The starting design is an antibody Fv that lies along the helices of its target, a WXG100 family type VII secretion target protein from Paenibacillus.

Target sequence: MSRSIVVELVDLMNAEKEINDLMDMLEANKRHVRSIDESIGDWKGKSAEELRRKMDRFQNILGEWIADFKQQQIELVKYTYRMERADRGN

Starting design: VH: EVQLVESGGGLVQPGGSLRLSCAASGFTFGLPYMTWVRQAPGKGLEWIGYINLILNKIYYASWAKSRSTISRDTSKNTVYLQMGSLRAEDMAVYYCARAFVSLNWGMDAWGQGTTVTVSS VL: AIRMTQSPSSFSASTGDRVTITCQASESISFRLSWYQQKPGKAPKLLIYYADNLESGVPSRFSGSGSGTDFTLTISSLQPEDFATYYCAQGSSYSDNYNVFGGGTKVEIK

All structures and binding effects described here are computed, not measured. Numbering runs sequentially along each chain; antibody residues are marked heavy or light, and all others belong to the target.

The heavy CDR-H3 loop covers V77, T80 and Y81 and hydrogen bonds to E16, while CDR-H1 reaches E84 and R88. The light chain packs against M23, I66 and K70 and forms salt bridges with D24 and K70. Each candidate is compared with the template, the best design so far.

The first candidate combines heavy R98H and F100T in CDR-H3. Heavy R98 only grazes Y81, whereas heavy F100 packs against T80, Y81 and E84. It ranks worse. No reliable pose emerges, but a small threonine probably cannot cover the surface that the ring did.

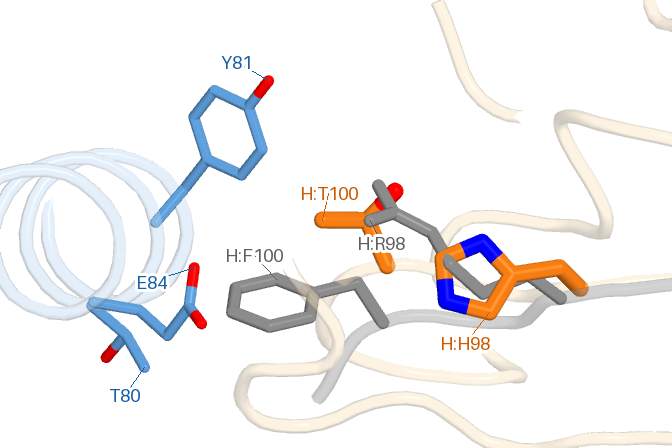
Heavy F100T and R98H beside T80, Y81 and E84, with old side chains gray, new ones orange and target residues blue. Here and below, any dashes link polar atoms that lie close in one sampled model; only those that persist from model to model count as bonds in the text.

Next come heavy F27W and W105E with light S30D and R32K. Heavy W105 hydrogen bonds to E16 and rests on Q73, I74 and V77, and light R32 pairs with D24; the other two make glancing contacts. Predicted binding is much weaker, and the pose is uncertain. Placing new acids near E16 and D24 may cause repulsion, though no mutation is tested separately.

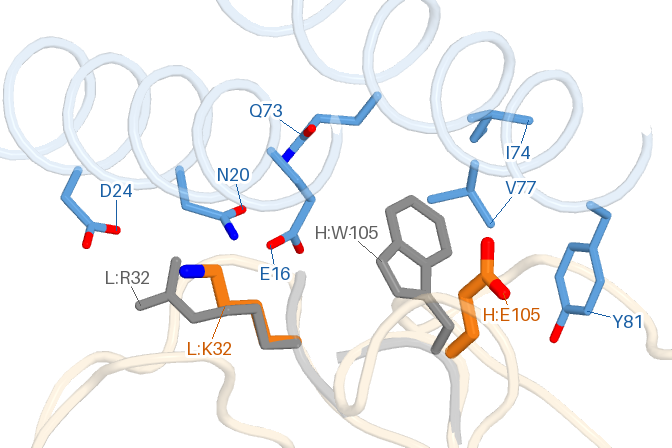
Heavy W105E and light R32K, overlaid on the template pose, near E16, D24, Q73 and V77.

Heavy T28V, F100L and S102G are then joined by light S28F. Heavy T28 packs on M1 and hydrogen bonds to E84, heavy F100 covers the Y81 patch, heavy S102 bonds to E16, and light S28 skims target R31. The modelled interaction gets weaker. Without a dependable pose, the loss of hydroxyls and an aromatic ring is only a plausible explanation.

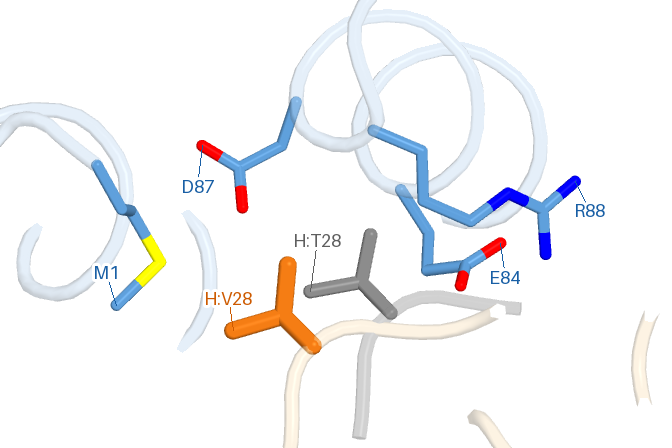
Heavy T28V near M1, E84 and R88.

Light D52Y replaces the CDR-L2 aspartate that forms a salt bridge with K70. This mutation is predicted to destabilize the complex. The ring's placement is unresolved, but a neutral tyrosine cannot balance lysine's charge, which suggests that the pairing matters.

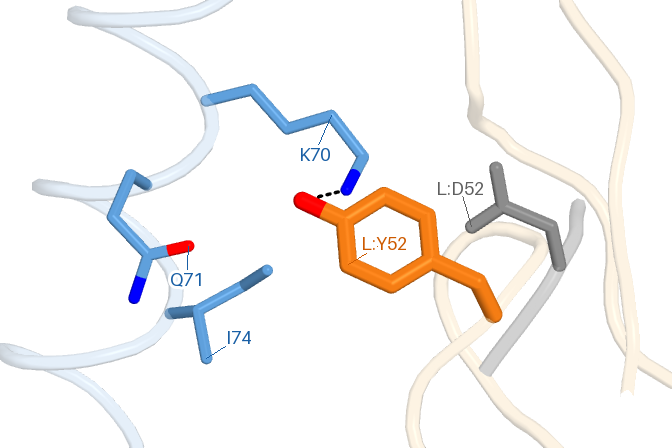
Light D52Y near K70, Q71 and I74.

In CDR-L1, light S30R accompanies F31K. The serine brushes M23, D24 and E27, and the phenylalanine sits against M23, I66 and K70. The pair is predicted to bind much worse, with no settled pose. Lysine is likely a poor substitute on a greasy patch bordered by another lysine.

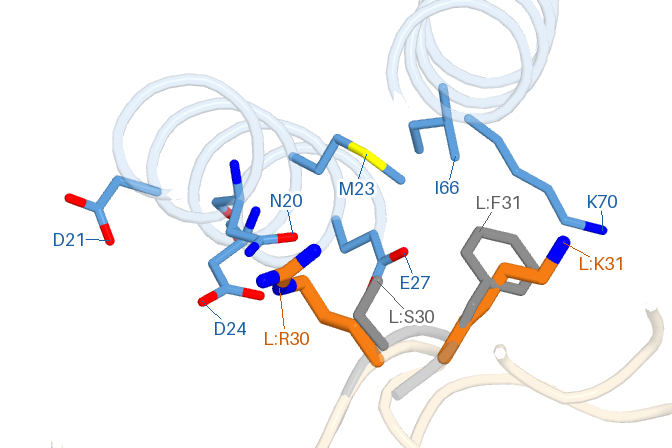
Light S30R and F31K, overlaid on the template pose, near M23, D24, I66 and K70.

Heavy V101P alters a CDR-H3 valine that packs on E16, V77 and T80. The candidate ranks far worse and cannot be placed reliably. Proline restricts the backbone and removes its amide hydrogen, which this loop may not accommodate in its present surroundings.

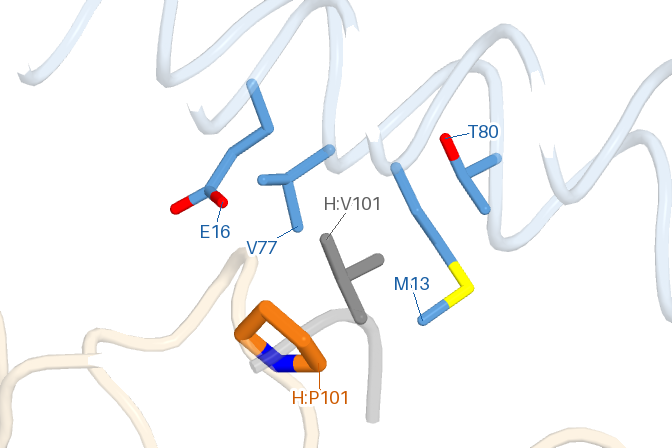
Heavy V101P, overlaid on the template pose, near E16, V77 and T80.

Light Y50D and N53M both fall in CDR-L2, where the tyrosine leans on K70 and Q73 and the asparagine just reaches K70 and I74. The modelled interaction gets much weaker. The new contacts are unknown, but aspartate, although attractive to lysine, probably cannot replace the ring's broad packing.

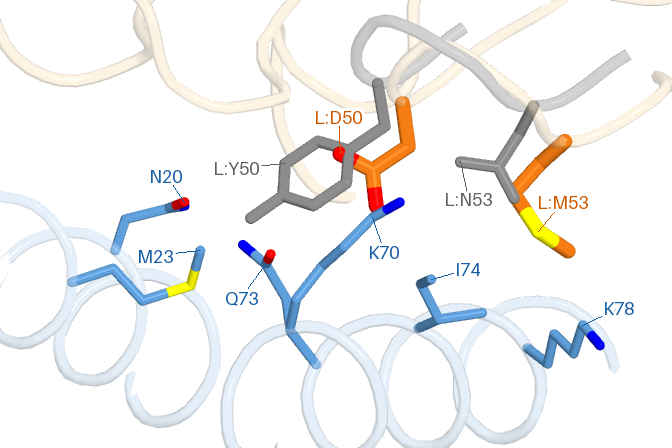
Light Y50D and N53M near K70, Q73 and I74.

Another candidate carries heavy T28L, L31F and F100Y plus light N53I. The heavy residues all touch E84, with heavy L31 also packing on M1 and L9, while light N53 has little contact. Predicted binding is weaker, and no clear pose results. Crowding around E84 or loss of the threonine's hydroxyl could be responsible.

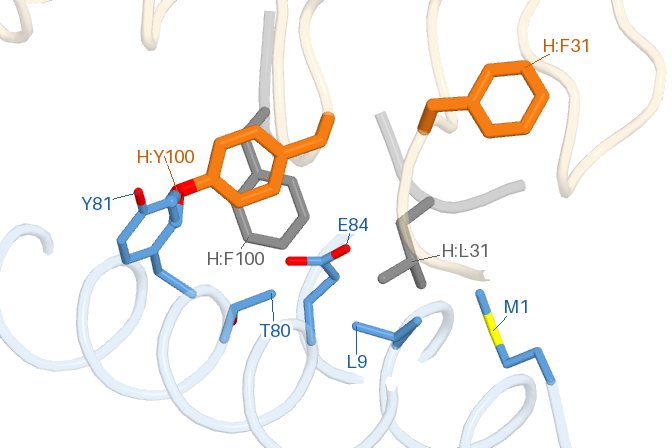
Heavy F100Y and L31F near L9, Y81 and E84.

Heavy N104G is paired with light Y94F. The asparagine hydrogen bonds to E16, and the tyrosine packs on K17 and bonds to its backbone. Together they are predicted to destabilize the complex severely. The geometry is uncertain, but both remove polar groups, and glycine may also loosen CDR-H3.

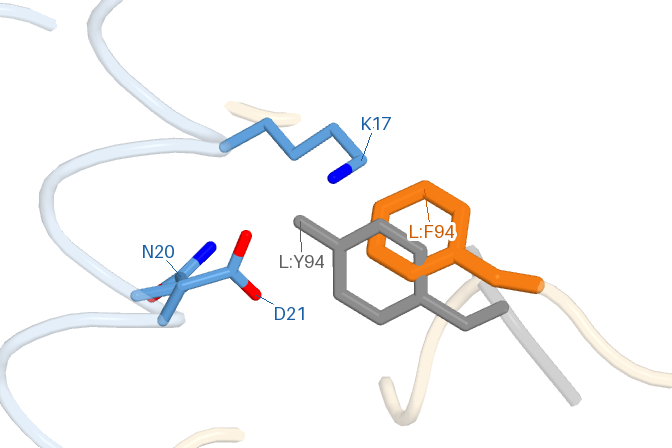
Light Y94F, overlaid on the template pose, near K17, N20 and D21.

Heavy N104Y arrives with light S30R, R32H and Y50L. These touch the hydrogen bond to E16, a faint contact near E27, the salt bridge to D24 and the packing on K70 and Q73, respectively. The result ranks far worse, with its pose undetermined. Histidine is shorter than arginine and mostly neutral, so the salt bridge is one likely casualty.

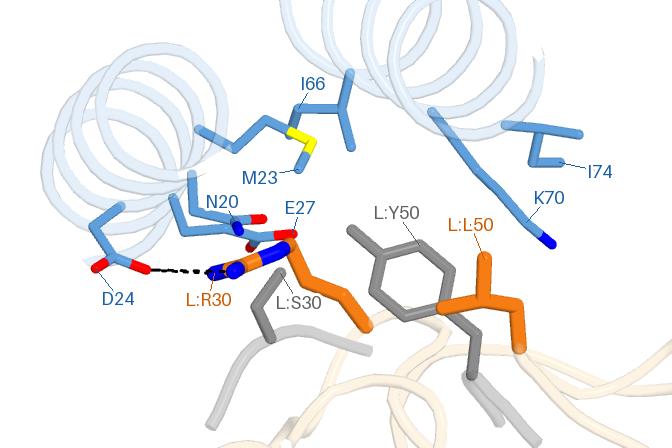
Light Y50L and S30R near D24, E27, K70 and I74.

Heavy L31A trims the CDR-H1 leucine that rests on M1, L9 and E84. It is predicted to bind worse. No trustworthy pose is available, but a methyl group is probably too short to reach this largely hydrophobic patch.

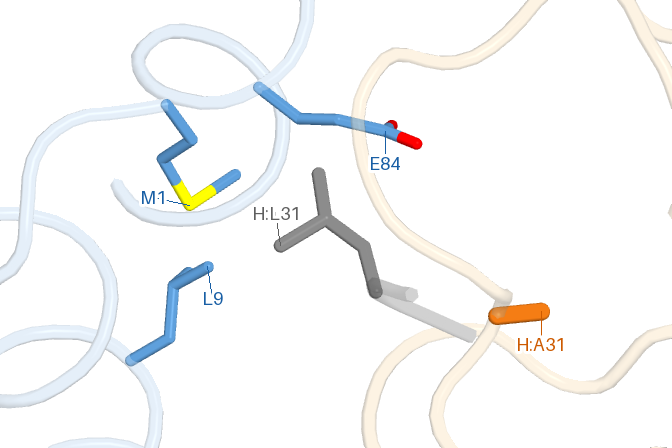
Heavy L31A near M1, L9 and E84.

Light N53V changes the asparagine at the fringe of K70 and I74. The modelled interaction gets stronger, and this candidate becomes the template. The valine packs on I74, as light Y50 now does too, so a compact nonpolar group seems to suit this spot. Methionine and isoleucine appeared here only alongside other mutations, leaving their own effects unknown.

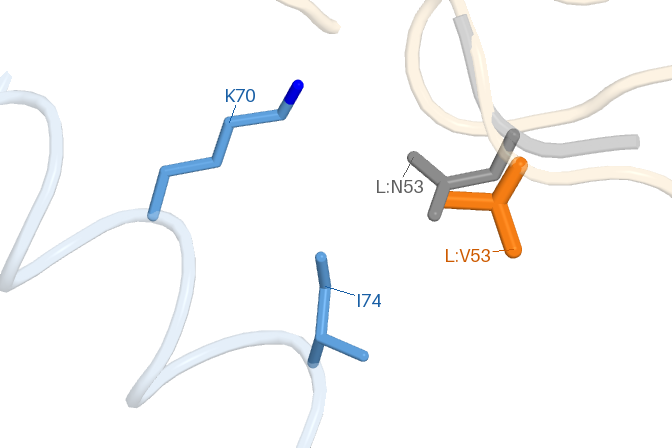
Light N53V near K70 and I74.

On that template, heavy W105Y is combined with light S92Y. The tryptophan bonds to E16 and packs on Q73, I74 and V77; the serine has no lasting target contact. Predicted binding is stronger, and both mutations carry forward. Heavy Y105 hydrogen bonds to E16 and Q73 and packs on E16 and V77, while light Y92 stays off the target. A ring with a hydroxyl plausibly fits this mixed surface, though an indirect contribution from light Y92 cannot be excluded.

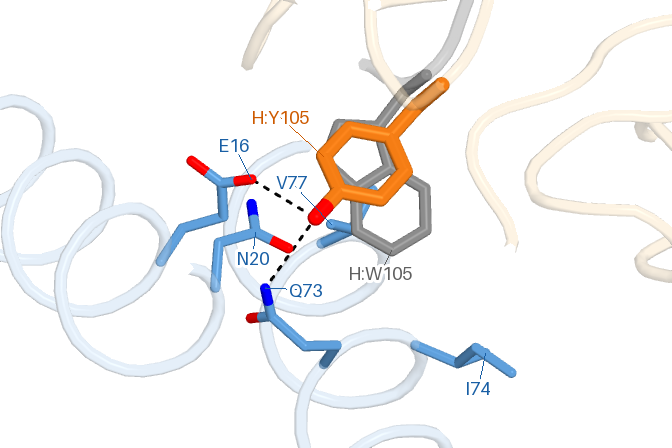
Heavy W105Y near E16, Q73 and V77.

Light Y98P replaces a CDR-L3 residue with no steady hold on the target. The candidate ranks about the same, so the template stands. The proline makes no stable contact either, and heavy D108 loses its hydrogen bond to Y81, suggesting that this bond is dispensable.

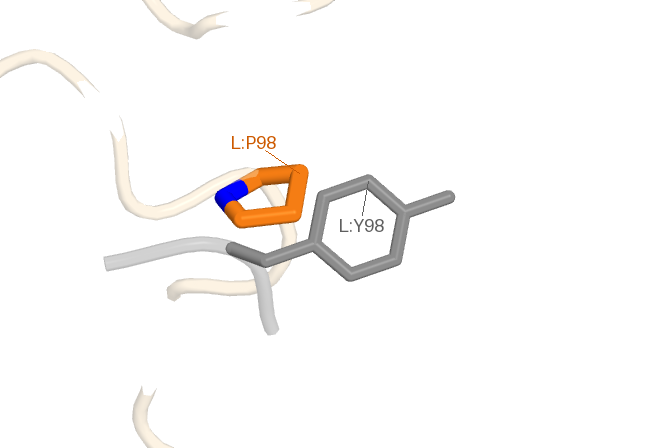
Light Y98P, with no target residue close enough to draw.

Heavy I54L and V101P are tried with light S95N and Y98P. Heavy I54 by now only brushes M13, heavy V101 packs on E16, V77 and T80, and neither light residue engages the target consistently. The set is predicted to stabilize the complex and becomes the template. Heavy L54 packs on V10 and heavy P101 on V77 and Y81, while the light positions remain out of contact. Heavy F27 gains packing on R88, and heavy R98 gains a salt bridge to E84 at the cost of nearing the like-charged R88. The heavy D108 bond to Y81 is lost again. Since heavy V101P alone ranked far worse on the starting design, its fit probably depends on the other changes, and no single mutation can take the credit.

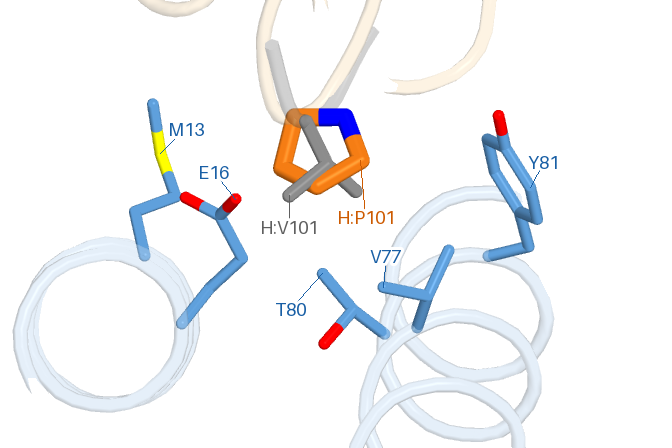
Heavy V101P near E16, V77, T80 and Y81.

This is the best design overall, carrying heavy I54L, V101P and W105Y and light N53V, S92Y, S95N and Y98P. It is predicted to bind far better than the start, with moderate confidence in the modelled interface.

Final design: VH: EVQLVESGGGLVQPGGSLRLSCAASGFTFGLPYMTWVRQAPGKGLEWIGYINLLLNKIYYASWAKSRSTISRDTSKNTVYLQMGSLRAEDMAVYYCARAFPSLNYGMDAWGQGTTVTVSS VL: AIRMTQSPSSFSASTGDRVTITCQASESISFRLSWYQQKPGKAPKLLIYYADVLESGVPSRFSGSGSGTDFTLTISSLQPEDFATYYCAQGYSYNDNPNVFGGGTKVEIK

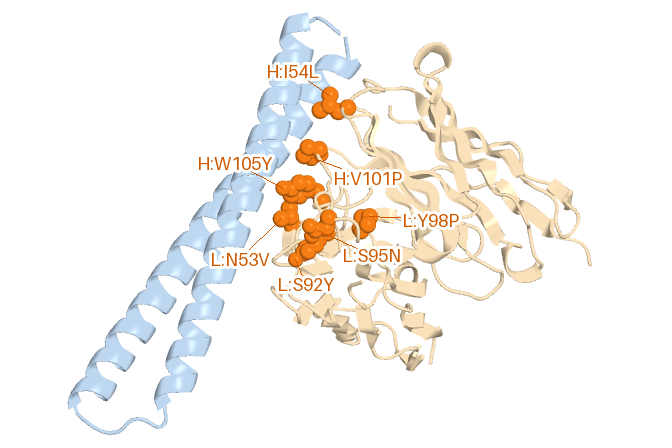
The final complex, with the target pale blue, the antibody pale orange and the mutated side chains as orange spheres.

The predictions favor a binder that covers this target's exposed hydrophobic patches and pairs with the charges beside them. The best design uses aromatic rings at heavy 100 against Y81, light 31 against M23 and I66, and light 50 against K70 and I74. Aliphatic side chains suit heavy 31 and 54 near L9 and V10, and light 53 on I74. Tyrosines at heavy 105 and light 94 combine packing with hydrogen bonds to E16. Charge is matched by light R32 with D24, light D52 with K70 and heavy R98 with E84.

The predictions disfavor shrinking heavy L31 or removing the charge at light 52. Less certainly, because those mutations came in groups, they argue against trading interface rings for small or charged side chains and against stripping the polar groups facing E16 and K17. Proline at heavy 101 is supported only together with the mutations that accompany it.